# Nanobody design against an Actinomyces acyl carrier protein

Target, acyl carrier protein from Actinomyces: MAEQSNDDVLAVITQIVSEESGVDAEDITRSTTFAQDLDVDSLGLLTIATQVEERFGVALDDSLIPTLPTVGALVDLVTAKRA

Starting nanobody, numbered sequentially along the chain: EVQLLESGGGEVQPGGSLRLSCAASGFTFSDYHMSWYRQAPGKQREWVSTIYTKGLALYAESVKGRFTISRDNAKNTLYLQMSSLRAEDTAVYYCAAIRPGKMLYADDDDNPNGYWGQGTLVTVKP

The two are predicted to dock like this:
């Protein structure tokens, strides 16, 4: 389970998204769009979500995940689930 | 026939407030995630906010703390309360309905995964 309370949720998610998309982490911000900026489709986003679930020890609702338009939206969803 | 009809747009001074409404018909409103998008002249349509079927609300960075999305499932209506408006908020605002588990693309009006409204213009005077 992800147990480091001082980990930056944004930083960890950015690394996961960078690895899946092939876009450098330094070019990814909260406003970065999965579809337009990263060319990530719904399957790619579900793949990212699986890694996020494993890293943070959270369960994410599959009905929500494909509708997340930006990296920041995913960060906010994970932050809400950990709270 | 599915319809999403936005209203409440208009002209407002910087720092002002507006409340947008979106009346939905032709589908089971409570089963859909609902969103607001906006498009300024010459720009791509951009995401503003989504409220999920179970009530979770998410916001774009540019509107956090200023806009509040809400839905009334009994009235089949989506709302956007906008406050502290700025010139950069000037845009046509679109209501969108999204099938759970599907991706809605902001640049694709024919996407079978959801529905788009006609838009309502918000002008924040410089």
């Amino acid at each position: 389970m992800a147990e480091q309370s001082n980990d930056d949720v944004l930083a960890v998610i950015t690394q996961i998204v960078s690895e899946e998309s092939g876009v450098d982490a330094e070019d990814i911000t909260r406003s970065t769009t999965f579809a337009q900026d990263l060319d990530v489709d719904s399957l790619g986003l579900l793949t990212i979500a699986t890694q996020v679930e494993e890293r943070f020890g959270v369960a994410l609702d599959d009905s929500l995940i494909p509708t997340l338009p930006t990296v920041g939206a995913l960060v906010d969803l994970v932050t809400a689930k950990r709270a | 026939e599915v319809q999403l009809l936005e209203s409440g747009g208009g002209e407002v001074q910087p720092g002002g407030s507006l409340r947008l409404s979106c009346a939905a018909s032709g589908f089971t409103f409570s089963d859909y995630h609902m969103s607001w998008y906006r498009q300024a002249p010459g720009k791509q349509r951009e995401w503003v906010s989504t409220i999920y079927t179970k009530g979770l609300a998410l916001y774009a960075e540019s509107v956090k703390g200023r806009f509040t999305i809400s839905r009334d499932n009994a009235k089949n209506t989506l709302y956007l309360q906008m406050s502290s408006l700025r010139a950069e908020d000037t845009a046509v605002y679109y209501c969108a309905a999204i099938r759970p588990g599907k991706m809605l693309y902001a640049d694709d009006d024919d996407n079978p995964n959801g529905y788009w409204g006609q838009g309502t213009l918000v002008t924040v005077k410089p």

Every structure and binding outcome here came from computation, not from experiment.

1. With D110Y, the nanobody's predicted grip on the target neither tightened nor loosened appreciably. This CDR3 position had no steady contact with the target as either aspartate or tyrosine, so trading a charge for an aromatic ring apparently made little difference in this setting. The starting design remained the baseline, the best design so far and the one on which the next variant was built.

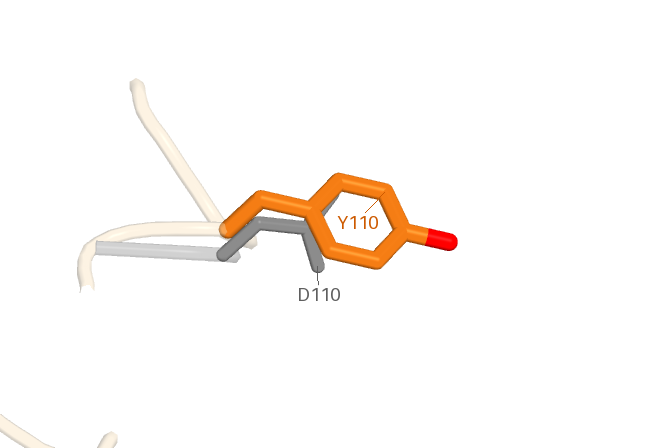
Close-up of D110Y, with the old side chain in gray and the new one in orange; target residues, blue in these close-ups, are too distant to appear here. Dashes in these pictures mark polar contacts in a single prediction; the text counts only contacts that most of the models share.

2. So, M103Y versus the baseline: the variant was predicted to bind more weakly. M103, in CDR3, had rested against the target's D41 and S42, and with tyrosine there the nanobody could not be placed reliably. A flexible methionine may have fitted that surface more easily than a rigid ring. The change was dropped.

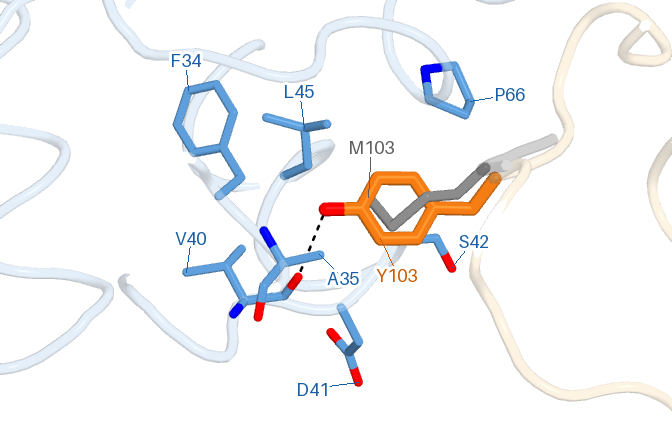
M103Y beside target residues including D41, S42 and L45.

3. The P100G variant was expected to bind far less tightly than the baseline. P100, in CDR3, had only grazed the target's S63, yet the glycine variant had no dependable binding orientation. So slight a contact hardly explained the loss. Glycine allows much more backbone motion than other residues, and it may have loosened the loop where the neighbouring G101 made a backbone hydrogen bond to target S63. Proline stayed.

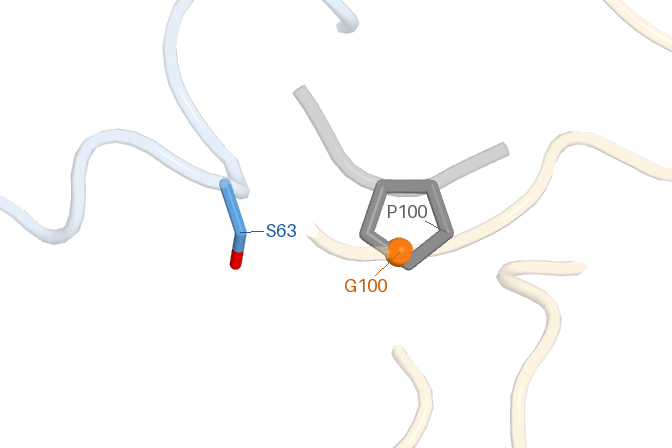
P100G overlaid on the earlier design's pose, with target S63.

4. Under H33T+G101L, interaction with the target was predicted to be strongly disfavoured. H33, in CDR1, had hydrogen-bonded to the backbone of target S63 and lain against T67, while G101, in CDR3, had bonded to the same serine, backbone to backbone. The variant gave no trustworthy complex. Threonine may have been too short to replace histidine, or leucine too bulky for the loop's close approach, but the two effects could not be separated. Neither change was kept.

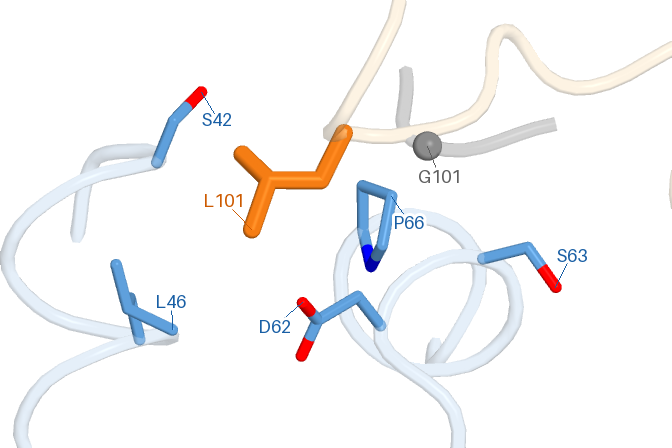
G101L with target residues including D62, S63 and P66.

5. Consider Y52I+L58Y, both in CDR2. Relative to the baseline, predicted affinity was sharply lowered. Y52 had leaned on the target's L64 and hydrogen-bonded to T67, while L58 had only brushed the target's L68, A73, D76 and L77. Isoleucine removed a ring and its hydroxyl at one position, and tyrosine added them at the other. With no reliable placement for the variant, this result alone could not assign the loss to either, and both were discarded.

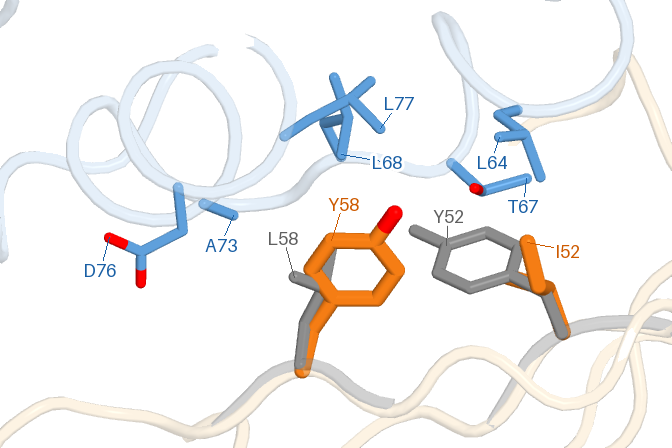
Y52I+L58Y on the earlier design's pose, near target L64, T67, L68, D76 and L77.

6. With Y52I alone, the modelled grip loosened greatly. Again the nanobody had no well-defined position, so this change was enough to do the damage without L58Y. Isoleucine is hydrophobic, as the target's L64 would seem to invite, but it branches close to the backbone and cannot supply tyrosine's hydrogen bond to target T67. Either feature could have mattered. The baseline stood.

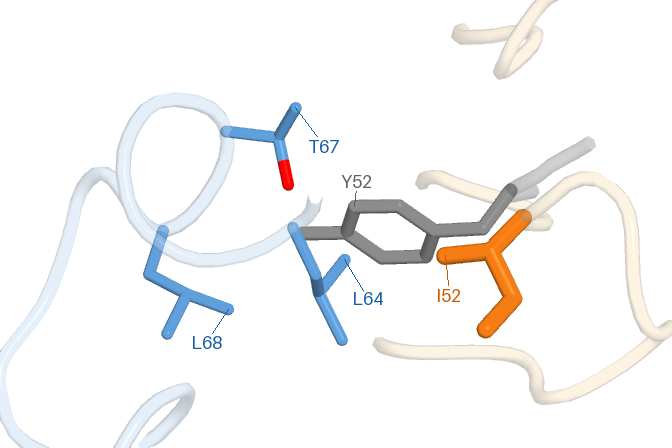
Y52I with target L64, T67 and L68.

7. So, Y52R versus the baseline: the variant was computed to bind far more weakly. No convincing arrangement replaced the tyrosine's contacts with target L64 and T67. Arginine can donate hydrogen bonds, and the target is acidic overall, but this patch included the target's L64 and L68. A charged group was probably a poor match for those leucines, and it was not retained.

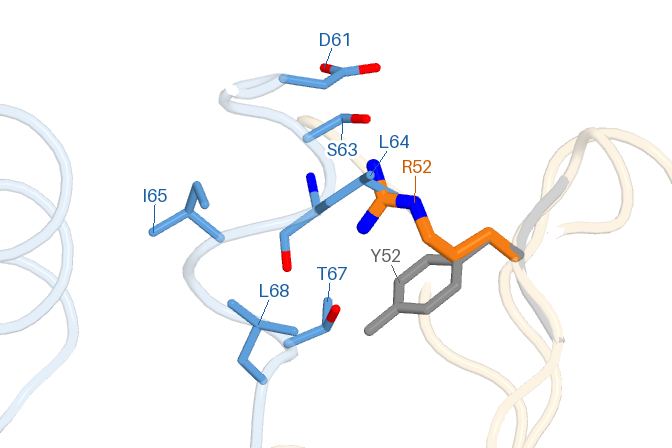
Y52R on the earlier design's pose, among target residues including D61, L64, T67 and L68.

8. The G101S+M103W+Y105M variant was expected to bind much less tightly than the baseline. All three CDR3 positions had touched the target: G101 bonded to the backbone of S63, M103 lay against D41 and S42, and Y105 met A35. The altered nanobody could not be positioned with confidence. Serine may have restricted the backbone, tryptophan may have crowded its site, or the tyrosine ring may have been missed. No single cause was isolated, and the set was dropped.

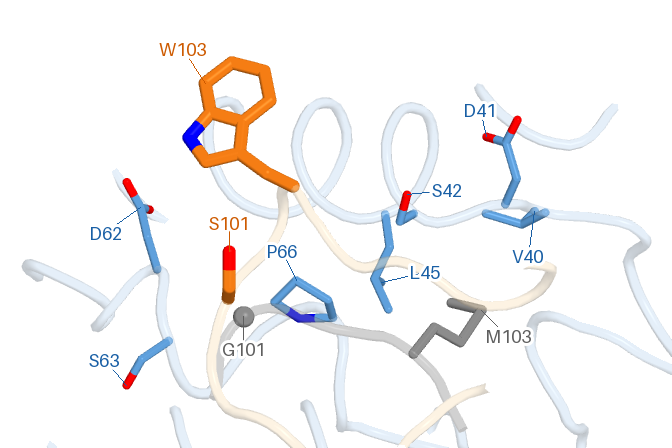
G101S+M103W on the earlier design's pose, with target residues including D41, S42, S63 and P66.

9. Under Y52A+L58F+D109L, interaction with the target was predicted to be favoured. In CDR2, where L58 had made only glancing contact, F58 settled against the target's L64, L68, D76 and L77, a leucine-rich surface well suited to a broad nonpolar ring. A52 still touched target L64, although the tyrosine's hydrogen bond to T67 was gone. Position 109, in CDR3, had no steady contact before or after. Elsewhere, the binder's H33 gained a hydrogen bond to target S63 and contact with L64, and framework Q44 bonded to target Q36. Shrinking residue 52 may have made room for a larger residue 58, but no change could be credited alone. All three entered the new baseline.

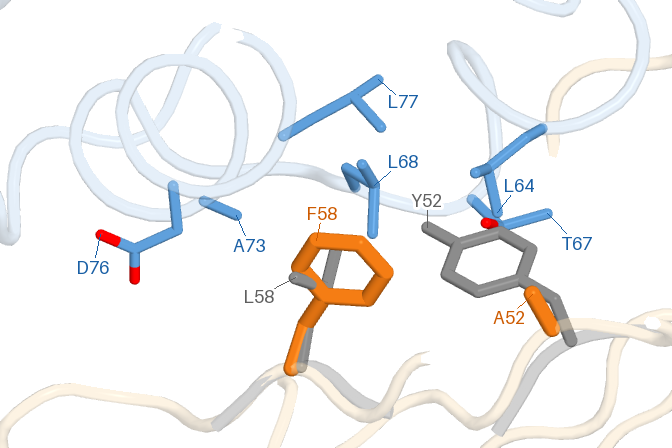
Y52A+L58F with target L64, T67, L68, A73, D76 and L77.

10. Consider H33F+F58L+R99A. Relative to the new baseline, computed affinity was greatly lowered. Phenylalanine at 33 could not reproduce histidine's hydrogen bond to target S63, and leucine at 58 withdrew the ring from the target's leucine patch. R99, in CDR3, had made no steady contact, though it might have supported the loop. The variant had no reliable binding mode, leaving each change's share uncertain, and none was carried forward.

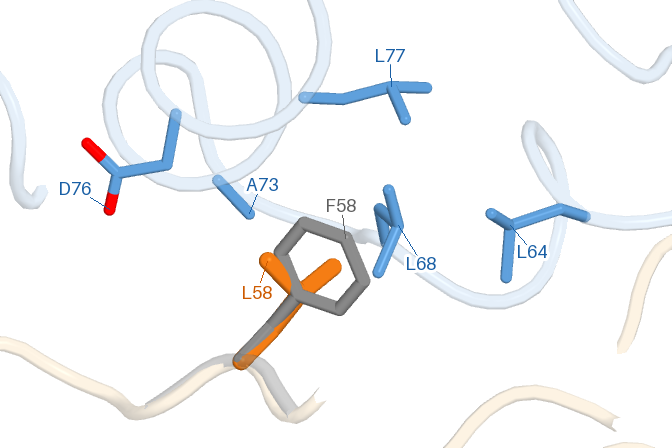
F58L on the earlier design's pose, facing target L64, L68, A73, D76 and L77.

11. With A57T+F58L, both in CDR2, the predicted grip loosened. L58 kept contact with target D76 but lost L64, L68 and L77, and the bond between binder Q44 and target Q36 also disappeared. Residue 57 did not engage the target steadily in either form. The lost hydrophobic contact was therefore the likelier cause, although an indirect effect of threonine remained possible. The baseline kept A57 and F58.

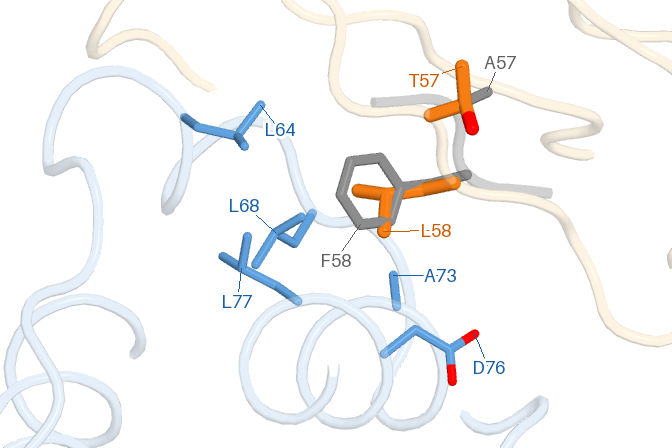
A57T+F58L near target residues including L64, L68, D76 and L77.

12. So, P100E versus the baseline: the variant was predicted to bind more tightly. The local contacts did not explain this, since a proline that skimmed target S63 became a glutamate near target D61, where like charges should repel. The wider interface shifted, however. Binder H33 gained a hydrogen bond to target D61, and framework W47 bonded to the backbone of target T67 and met L68. Meanwhile, binder F58 lost target L64, and binder M103 left target D41 and S42. Glutamate may have allowed a useful adjustment without the extreme flexibility of glycine. P100E joined the baseline.

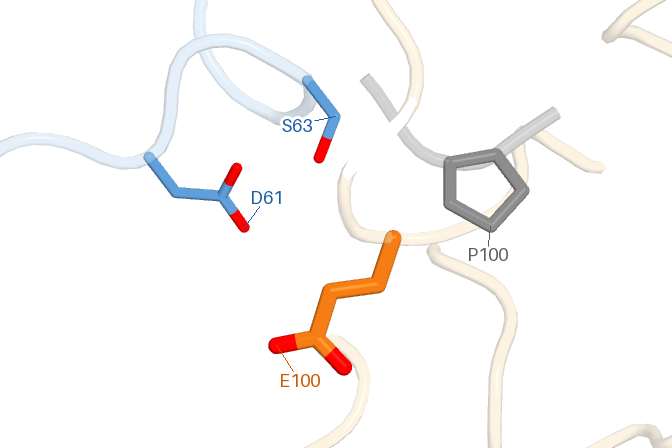
P100E with the old binder laid onto the new pose, beside target D61 and S63.

13. The H33Y variant was expected to bind far less tightly than the baseline. By now H33 was hydrogen-bonding to the target's D61 and S63 while nestling against S63 and L64. With tyrosine, no credible complex emerged. Tyrosine is also aromatic and polar, but its distant hydroxyl probably could not stand in for the nitrogens of the compact histidine ring. Histidine was retained.

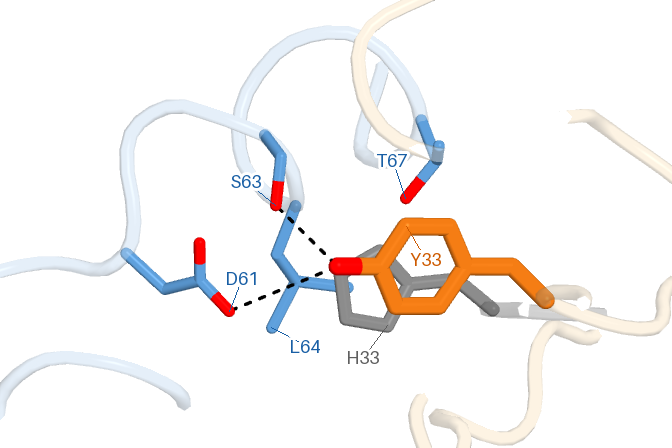
H33Y with target D61, S63, L64 and T67.

14. Under F58R, the modelled interaction was strongly disfavoured. F58 had lain against the target's L68, D76 and L77, and the arginine variant could not be placed securely. Although arginine could in principle pair with D76, the flanking leucines seemed to call for a nonpolar partner. As at position 52, the target's overall negative charge was a poor guide to local preference. The change was rejected.

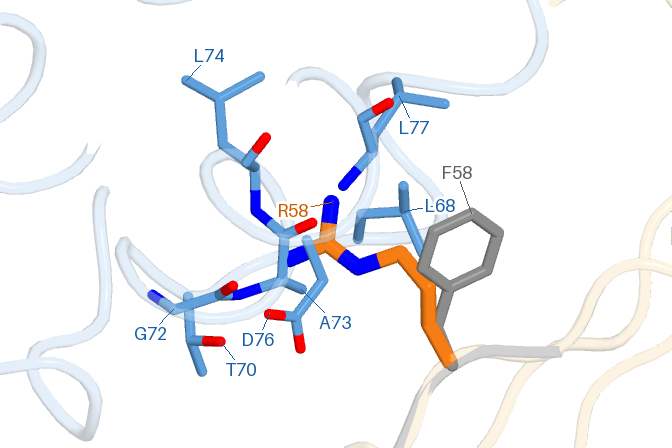
F58R on the earlier design's pose, with target residues including L68, A73, D76 and L77.

15. Consider N113Y. Relative to the baseline, predicted affinity was raised. The asparagine, late in CDR3, had had no steady partner, whereas tyrosine reached the target's T67. Nearby, binder D110 gained a hydrogen bond to target S42, and binder P112 came to rest on target P66. The longer, flat side chain plausibly offered threonine a surface to lie against and helped settle this stretch of loop onto the target. N113Y was carried forward.

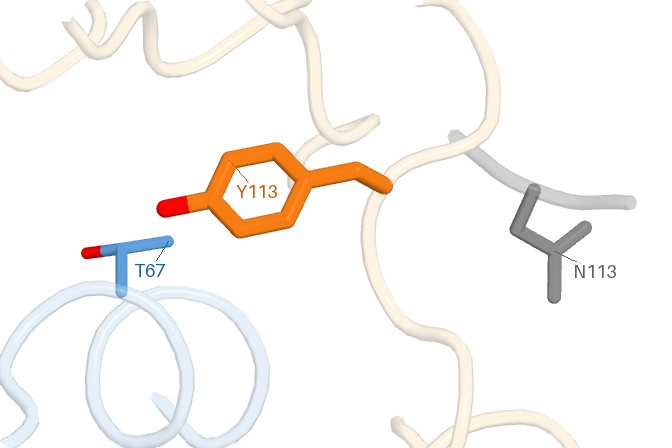
N113Y with the old binder laid onto the new pose, next to target T67.

16. With A52F, the computed grip loosened severely. Alanine had fitted against the target's L64, while phenylalanine left the binding orientation unresolved. A ring was not impossible here, since the starting design had carried tyrosine, but that was alongside L58. With F58 in place and the interface rearranged, there may no longer have been room, and phenylalanine also lacked the hydroxyl that had bonded to target T67. Alanine stayed.

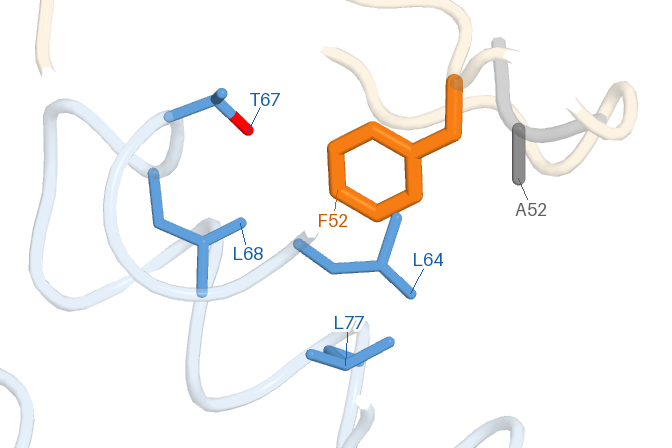
A52F among target L64, T67, L68 and L77.

17. So, F58G versus the baseline: the variant was predicted to bind much more weakly. In this baseline F58 touched the target's L64 again, along with L68, D76 and L77. Glycine removed the whole side chain, and no dependable complex was found. Together with the leucine and arginine variants, this suggested that the patch needed substantial nonpolar cover. F58 was kept.

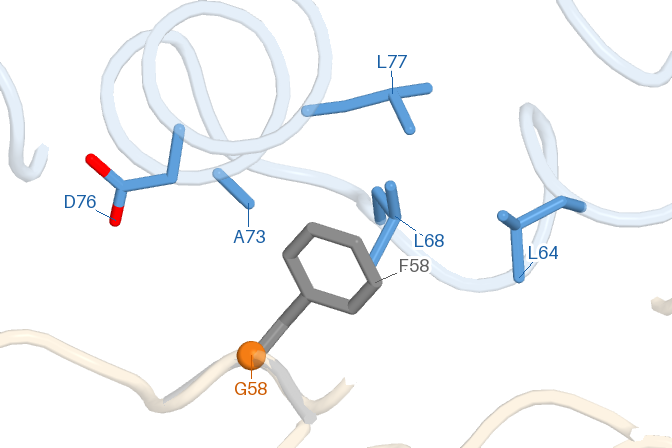
F58G on the earlier design's pose, opposite target L64, L68, A73, D76 and L77.

18. The G101H+P112K+Y113H variant was expected to bind far less tightly than the baseline. Within CDR3, H101 preserved the backbone hydrogen bond to target S63, but K112 lost proline's contact with target P66, and H113 lost tyrosine's contact with target T67. Binder T50 also parted from T67, and binder E61 from target S31. The pattern pointed toward lost ring contacts at 112 and 113, without clearing G101H of a role. All three changes were set aside.

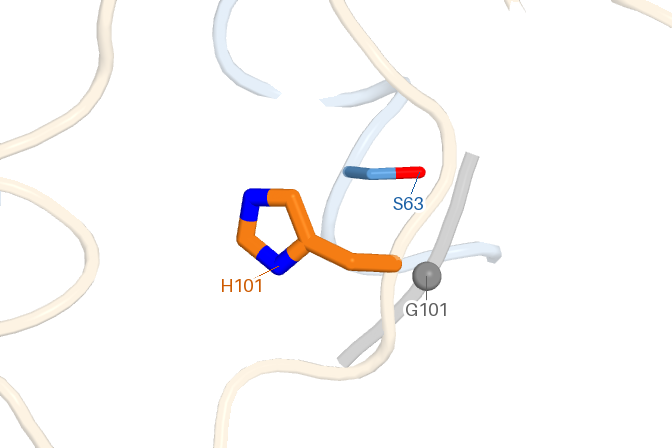
G101H with target S63.

19. Under K54E+D110Y, interaction with the target was predicted to be favoured. In CDR2, K54 had made no steady contact, while E54 just reached the target's K81, a faint contact but one between opposite charges. In CDR3, position 110 exchanged a hydrogen bond to target S42 for tyrosine's contact with D41. D110Y had been neutral in the first variant, when that position was not engaged, so its value may have depended on the intervening changes. K54E could also have supplied the gain. Both were kept.

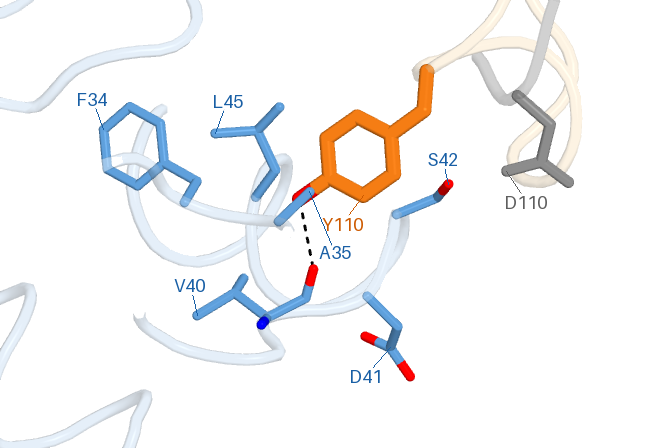
D110Y with target residues including V40, D41, S42 and L45.

That last variant was the best design overall. It carried Y52A+K54E+L58F+P100E+D109L+D110Y+N113Y, had a confidently modelled interface, and was predicted to bind far better than the starting nanobody.

Final sequence: EVQLLESGGGEVQPGGSLRLSCAASGFTFSDYHMSWYRQAPGKQREWVSTIATEGLAFYAESVKGRFTISRDNAKNTLYLQMSSLRAEDTAVYYCAAIREGKMLYADDLYNPYGYWGQGTLVTVKP

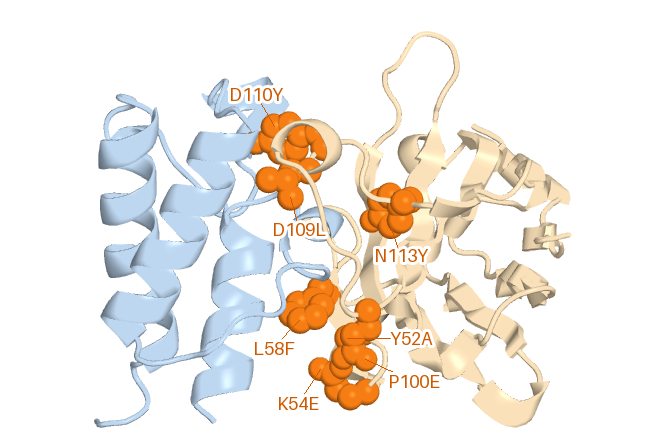
The whole final complex, with the target in pale blue, the binder in pale orange and the side chains that differ from the start as orange spheres.

What did this target want from a binder? The predictions favoured nonpolar cover for its L64, L68 and L77, with hydrogen bonds along the adjoining loop. On the binder, that meant phenylalanine at 58 paired with a small alanine at 52, histidine at 33 bonding to target D61 and S63, and a backbone at 101 able to reach S63. The binder's W47 and T50 bonded to the backbone of target T67, while its E61 and K64 formed salt bridges with target R30 and D76, respectively, although those four positions were never varied.

In CDR3, the predictions favoured glutamate over proline at 100, probably for indirect reasons, and rings or nonpolar side chains farther along. Binder Y113 met target T67, binder L104, L109 and P112 gathered around target P66, and binder Y110 met target D41. Of these five, only Y113 was shown to help through a single change.

The predictions argued against replacing H33, shrinking F58, placing arginine at 52 or 58, restoring bulk at 52 once F58 was present, putting glycine at 100, or altering G101, P112 and Y113 together. In the starting design, isoleucine at 52 and tyrosine at 103 also fared poorly. Overall, they favoured matching each side chain to its own patch and its binder neighbours over matching the target's net charge.